Biochemist: The target is an SCP2 domain-containing protein from Chloroflexota: MDELNVQTLMTLLPQVFLPEQARGIAAVINFDLAGDGGGEWTVTIRNQSCTAVAGKSVSPDLSLAAKAHDILEIFSGRLDPTRALLFGKLRMTGDMRLAMRLAELFDTHDPRLRQWKK

The starting nanobody, numbered sequentially like the target, is: QVQLQESGGGLVQTGGSLRLSCKASGRYSDILLMAWSRQAPGKQREFVASIFLRSGSTYYSGSVKGRFTVSRDNAKETVYLQMNDLKPEDSAVYYCAALAIVLSGGGLGLKAYWGRGTQVTVSS

Structure prediction before any mutation:
């Protein structure tokens, strides 16, 4: 079975987004994903909705950098974001209060994120 | 700078218990979480447990869940790892880590700090 790729992850993010957890959150988040299948993306959370588009915002609230493989491991639930930060697989800069809330905004237990690895 | 000092390692028999401590100094209020990892000879360093200092939320690797307990005492700027029902495969150097907010370039970022480690040896 093919692994989840960054393109399909970004298509799924709005679908696995948890609107009830995002009350009062407005955020522009850059993803800078290195290596094969990587790229630059902007994820926007506003009015309890989520969009993901290719390209970087010039004024993000939060920037995430990782290898494409490692970000896929995080969103598939195989790599805990905290462990990723501790071992240098994820780097974050910007609004640290938003960073601490980010993990609760997406359902990483959604089968669409996990069944790609069967 | 954040400096981490582990203590409490030693030799213990299978089935025994040890309690590790990690004292953090410098910028404790900037630390989001502290964690324990371990490294046995010839193996990669592996995650053991972590605790978020403000909420107290804890996380454990599968190999130690139910046997190890991580806790914190923010007033003493210290975290602990209570290790029960120890097995020979728990023998390793145990490292303390902290994930702290730092100023990076033109903004805030996160950086991991590591201690020097303390040896735990579990005899058969």
């Amino acid at each position: 079975m093919d692994e989840l790729n960054v393109q399909t992850l970004m298509t799924l993010l709005p679908q696995v987004f948890l609107p009830e957890q995002a009350r009062g959150i407005a955020a522009v988040i850059n993803f800078d994903l290195a290596g094969d299948g990587g790229g630059e993306w902007t994820v926007t959370i506003r009015n309890q909705s989520c969009t993901a588009v290719a390209g970087k915002s010039v004024s993000p609230d939060l920037s995430l950098a990782a290898k494409a493989h490692d970000i896929l491991e995080i969103f598939s639930g195989r790599l805990d974001p905290t462990r990723a930060l501790l071992f240098g697989k994820l780097r974050m800069t910007g609004d640290m209060r938003l960073a601490m809330r980010l993990a609760e905004l997406f359902d990483t237990h959604d089968p669409r994120l996990r069944q790609w690895k069967k | 700078q954040v400096q981490l000092q582990e203590s409490g390692g030693g030799l213990v028999q299978t089935g025994g218990s040890l309690r590790l401590s990690c004292k953090a100094s410098g910028r404790y209020s900037d630390i989001l979480l502290m964690a324990w990892s371990r490294q046995a000879p010839g193996k990669q360093r592996e995650f053991v447990a972590s605790i978020f200092l403000r909420s107290g939320s804890t996380y454990y690797s599968g190999s130690v869940k139910g046997r190890f307990t991580v806790s914190r005492d923010n007033a003493k700027e210290t975290v602990y790892l209570q290790m029960n029902d120890l097995k020979p495969e728990d023998s390793a150097v145990y490292y303390c880590a902290a994930l702290a907010i730092v100023l990076s370039g033109g903004g805030l970022g996160l950086k991991a700090y590591w201690g020097r480690g303390t040896q735990v040896t579990v005899s058969s």

Every structure and binding outcome here is computed, not measured.

Is binding lost with binder substitutions L32I, F52E and L99W?

Structural biologist: Yes, predicted binding declines sharply. Originally, L32 in CDR1 rests against target M100, F52 in CDR2 grazes target T82, and L99 in CDR3 meets target L85. The candidate has no reliable pose, and the blame cannot be assigned to any single substitution.

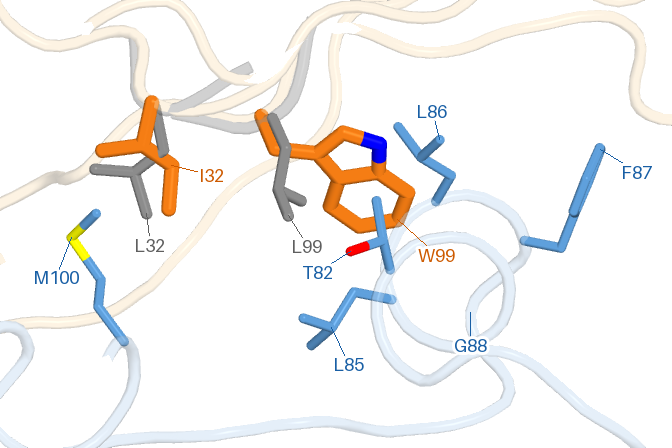
L99W and L32I are overlaid on the earlier pose near target T82, L85, L86, F87 and M100, with old side chains gray, new ones orange and target residues blue. Throughout, dashed lines are the polar contacts of just the one model drawn; only those that persist from model to model count as bonds in the text.

Biochemist: Any binding penalty from A35S?

Structural biologist: Yes, a predicted penalty. This CDR1 alanine lightly brushes target L86, and with serine the binder's placement becomes uncertain. A hydroxyl may be poorly accommodated beside that greasy side chain.

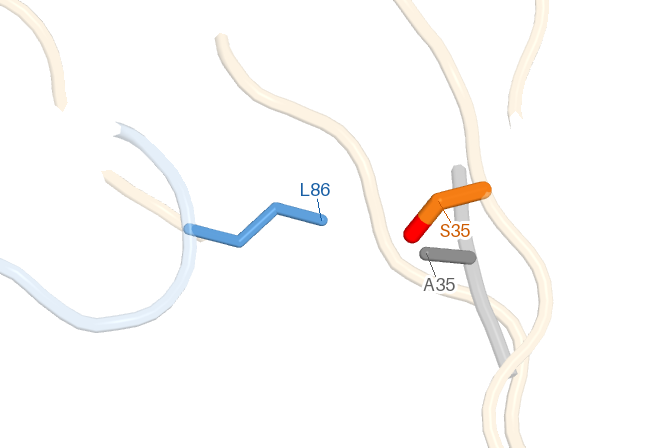
A35S is shown beside target L86.

Biochemist: What is the expected binding outcome of L33M, S50D and F52Q?

Structural biologist: Probably diminished binding. Binder L33 sits against target T82 and L86, while S50 and F52 in CDR2 skim that threonine. No dependable pose remains. Burying aspartate's charge could be costly, but its effect isn't isolated.

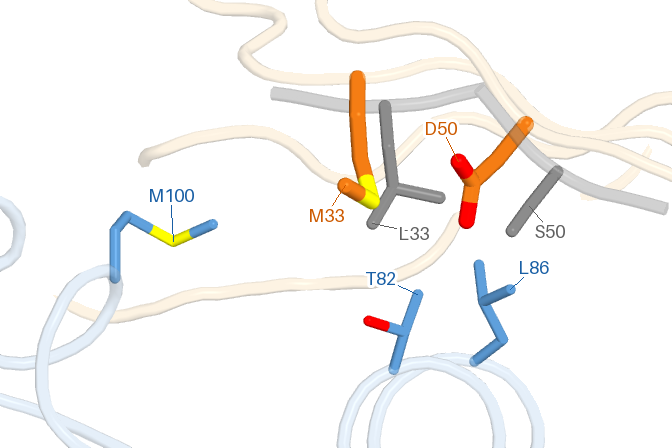
L33M and S50D are shown with target T82, L86 and M100.

Biochemist: Does F52L push affinity up or down?

Structural biologist: Neither direction, the prediction suggests. The binder trades phenylalanine's faint contact with target T82 for leucine's packing against target M100. The aromatic ring seems dispensable, but the starting design remains the current lead.

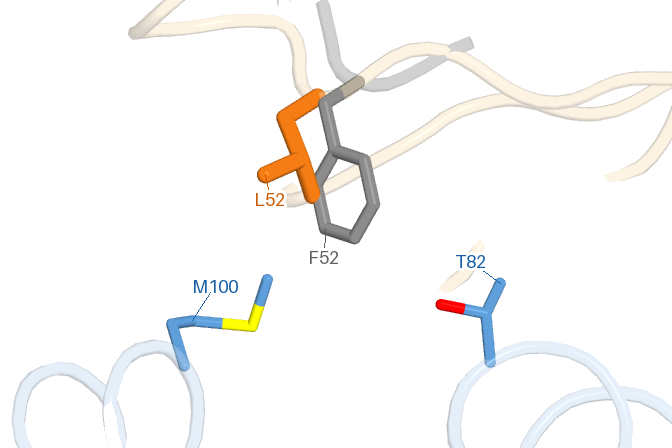
F52L is shown with target T82 and M100.

Biochemist: With S50Q, L99I and L110K, would you call the binder stronger or weaker?

Structural biologist: Much weaker, as modelled. L110 in CDR3 lies against target L85 and M96 and makes a backbone hydrogen bond with target M92. The candidate cannot be placed reliably. Lysine probably suits that hydrophobic patch badly, though changing binder S50 and L99, beside target T82 and L85, may contribute.

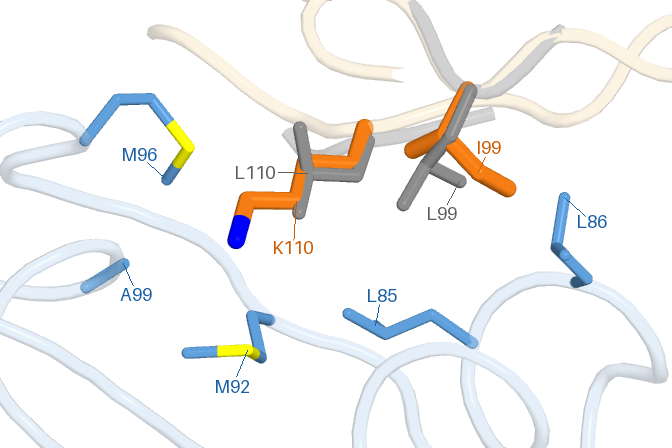
L110K and L99I are overlaid on the earlier pose near target L85, L86, M92, M96 and A99.

Biochemist: Is binding lost with L99W alone?

Structural biologist: Yes, predicted binding falls steeply. Leucine fits against target L85, whereas tryptophan yields no convincing complex, perhaps because its rings are too bulky. This substitution could by itself account for the first candidate's decline.

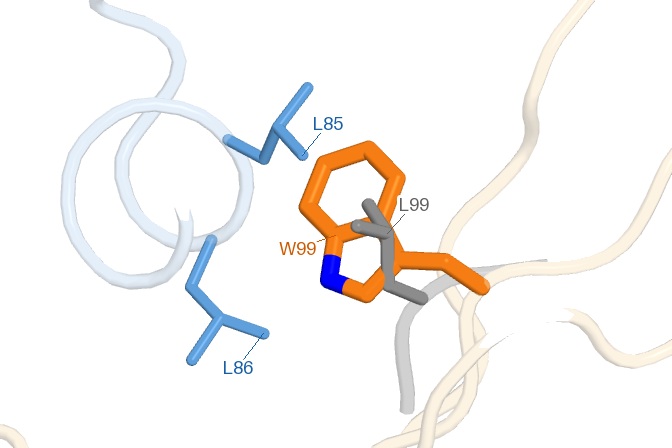
L99W is shown with target L85 and L86.

Biochemist: Any binding penalty from L33F, L99D and L108I?

Structural biologist: Yes, a computed penalty. In the current lead, L33 and L99 cover target T82, L85 and L86, and binder L108 hydrogen-bonds to target G94, backbone to backbone. The new arrangement is uncertain. Aspartate facing a target leucine is a plausible cause, though the substitutions are confounded.

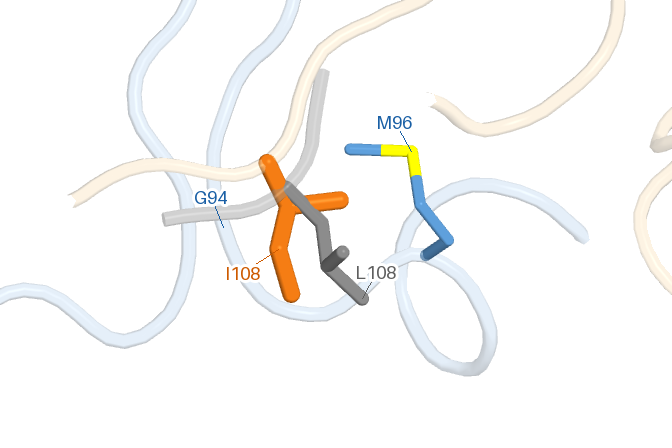
This candidate's L108I is shown with target G94 and M96.

Biochemist: What binding outcome do you expect from L32I, L108N and K111E?

Structural biologist: Probably unchanged binding, so the current lead stays. Isoleucine preserves the hydrophobic contact with target M100, and asparagine keeps the backbone bond to target G94. Binder position 111 makes no lasting contact with either charge.

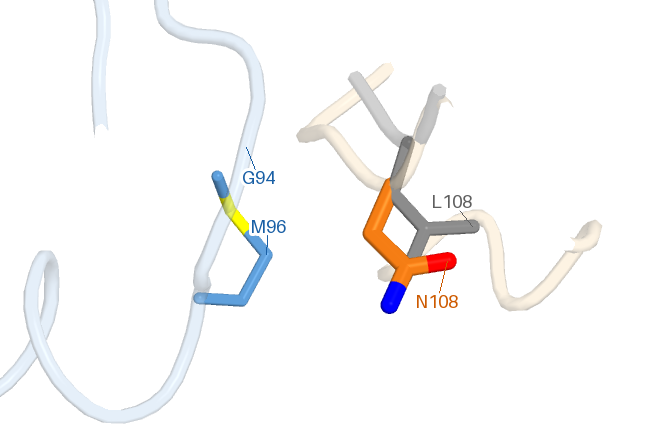
L108N is shown with target G94 and M96.

Biochemist: In your opinion, does A112I move affinity up or down?

Structural biologist: Far down, by prediction. This CDR3 alanine tucks its methyl against target L86, and isoleucine leaves no trustworthy pose. I infer that the gap is too tight for a larger, branched side chain.

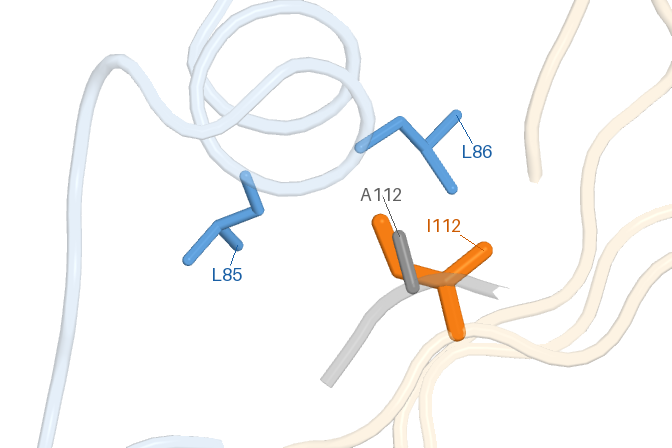
A112I is shown with target L85 and L86.

Biochemist: Would L110Y make a stronger or weaker binder?

Structural biologist: Weaker, in the model. Leucine nestles against target L85 and M96 while its backbone pairs with target M92. With tyrosine the docking is unclear, suggesting that a rigid ring with a polar tip fits this patch less well.

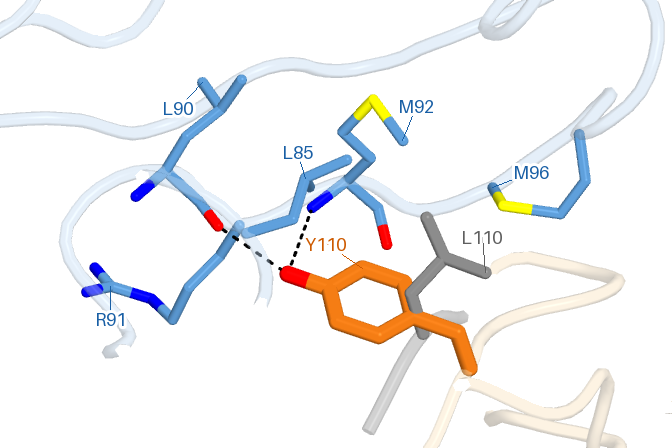
L110Y is shown with target L85, L90, R91, M92 and M96.

Biochemist: Is binding lost with L108I alone?

Structural biologist: Yes, predicted binding declines. Leucine's backbone bonds to target G94, while isoleucine gives no settled pose. Since asparagine is tolerated, at least alongside other substitutions, the trouble may be isoleucine's branching right next to the backbone.

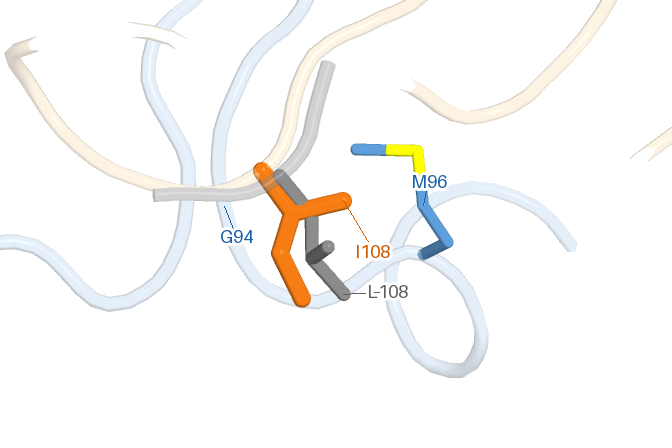
The lone L108I substitution is shown with target G94 and M96.

Biochemist: Any binding penalty from L32N?

Structural biologist: Yes, a modelled penalty. Leucine leans on target M100, and the asparagine candidate has no well-defined placement. Isoleucine retains that contact in the earlier neutral combination, so hydrophobic character seems to matter more than exact shape.

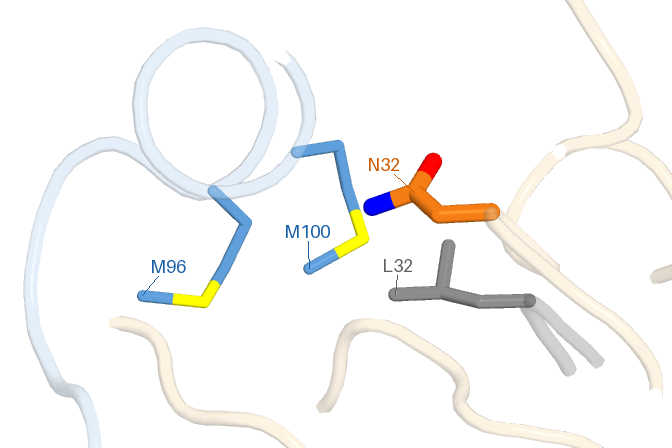
L32N is shown with target M96 and M100.

Biochemist: What is the expected outcome of L99Y?

Structural biologist: Probably greatly diminished binding. Leucine's fit against target L85 gives way to an uncertain complex. Tyrosine echoes tryptophan, supporting the idea that this site lacks room for a large aromatic ring.

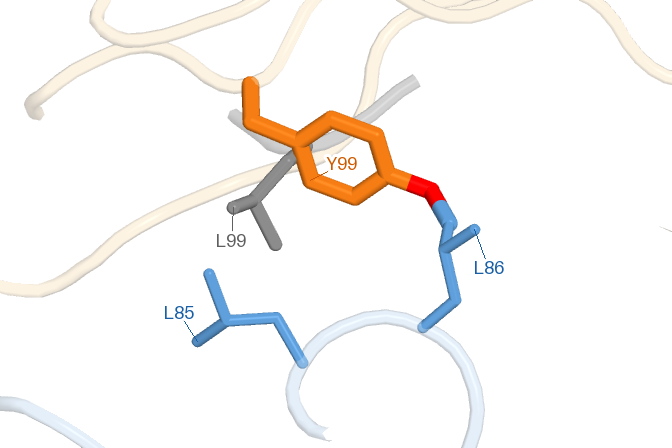
L99Y is shown with target L85 and L86.

Biochemist: Would you say S104E pushes affinity up or down?

Structural biologist: Up, by prediction, and this candidate becomes the current lead. Neither serine nor glutamate at this CDR3 position contacts the target steadily, so the contacts don't explain the gain.

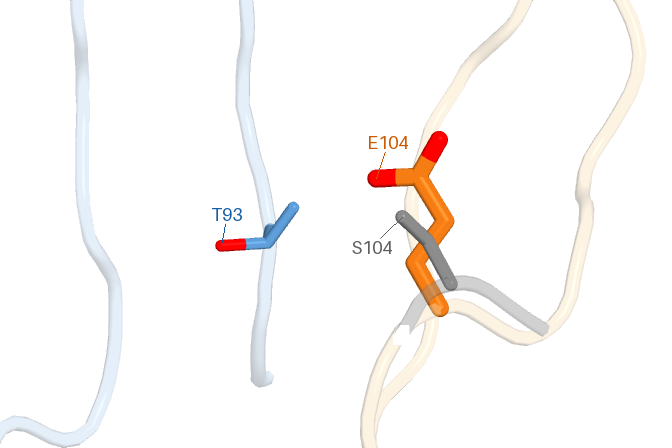
S104E is shown with target T93.

Biochemist: If G109V is added, is the binder stronger or weaker?

Structural biologist: Stronger, as computed, so the current lead now carries S104E and G109V. The CDR3 glycine only skims target M92, T93 and M96. Valine packs against target T93, and neighbouring binder L110 gains packing with target M92. Valine favors an extended backbone, which may steady this segment along the target's strand.

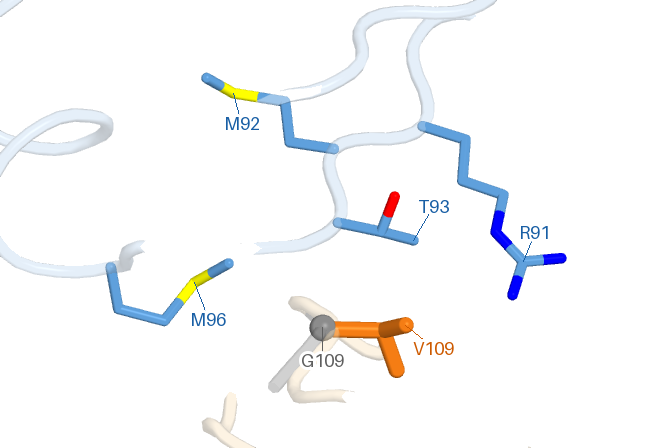
G109V is shown with target R91, M92, T93 and M96.

Biochemist: Is binding lost on adding L33F?

Structural biologist: Yes, predicted binding declines, so leucine stays. The ring keeps contact with target T82 and L86 and also reaches L85. Binder S50 and F52 settle against target T82, the serine forming a hydrogen bond. However, binder L110 loses its backbone bond and packing with target M92, and binder A112 loses its packing on target L86. The bigger side chain apparently gains local contact at the expense of CDR3's grip.

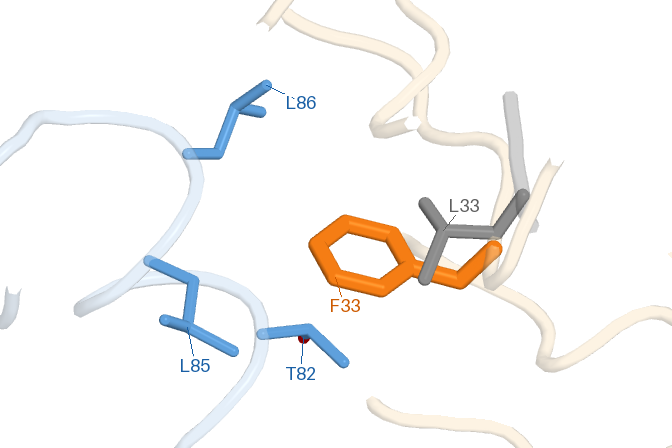
L33F is shown with target T82, L85 and L86.

Biochemist: Any binding penalty from F52W, G105N and G107E?

Structural biologist: None; it's a predicted bonus, and all are kept. Tryptophan grazes target T82 as phenylalanine does. In CDR3, position 105 still has no stable contact, while position 107 now brushes target T93. Binder L110 also gains packing with target M100, which may reflect a subtle shift in fit, but no individual substitution can take the credit.

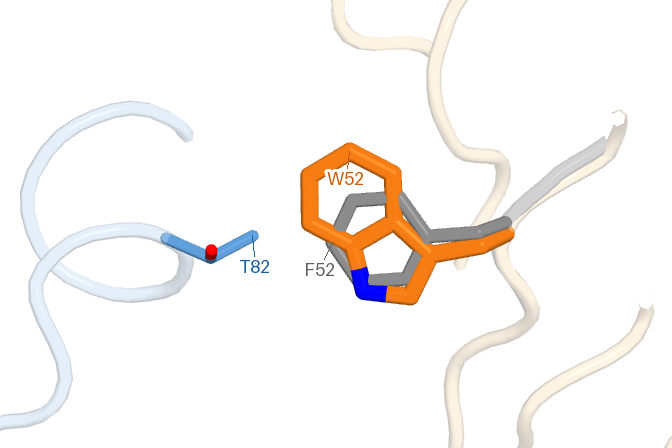
F52W is shown beside target T82.

Biochemist: Which design comes out best overall?

Structural biologist: The one carrying F52W, S104E, G105N, G107E and G109V, which has a confidently modelled interface and is predicted to bind far better than the start: QVQLQESGGGLVQTGGSLRLSCKASGRYSDILLMAWSRQAPGKQREFVASIWLRSGSTYYSGSVKGRFTVSRDNAKETVYLQMNDLKPEDSAVYYCAALAIVLENGELVLKAYWGRGTQVTVSS

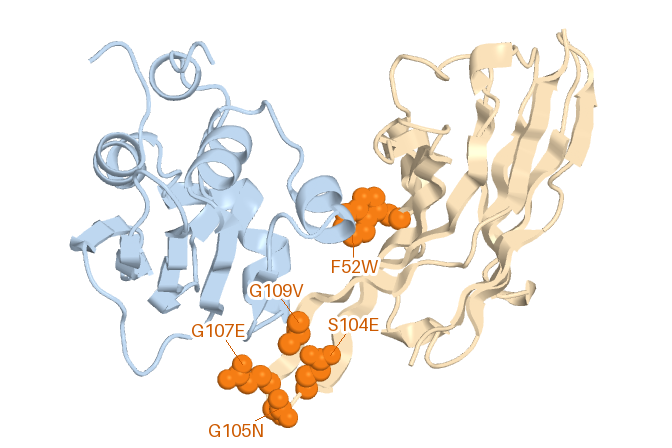
The final complex is shown with the target pale blue, the binder pale orange and side chains differing from the start as orange spheres.

Biochemist: What does this target want from a binder?

Structural biologist: The predictions favor closely fitted hydrophobic side chains over its helices, plus backbone pairing along its strand. Binder L32 covers target M100, binder L33 meets target T82 and L86, and binder L99, I101 and A112 contact target L85, M96 and L86, respectively. Framework R45, F47 and W114 surround target F87, though these, like binder I101, are never varied.

The backbones of binder L108 and L110 bond to target G94 and M92, and the latter leucine also packs among target L85, M92, M96 and M100. Between those leucines, valine is favored over glycine against target T93.

On the binder, the predictions favor leucine at 33, 99 and 110, leucine or isoleucine at 32, and alanine at 35 and 112. They also favor S104E and the combination of F52W, G105N and G107E, for less evident reasons. They argue against aromatic rings at 33, 99 and 110, polar replacements at 32 and 35, isoleucine at 108 or 112, and extra contacts that come at the cost of the backbone pairing.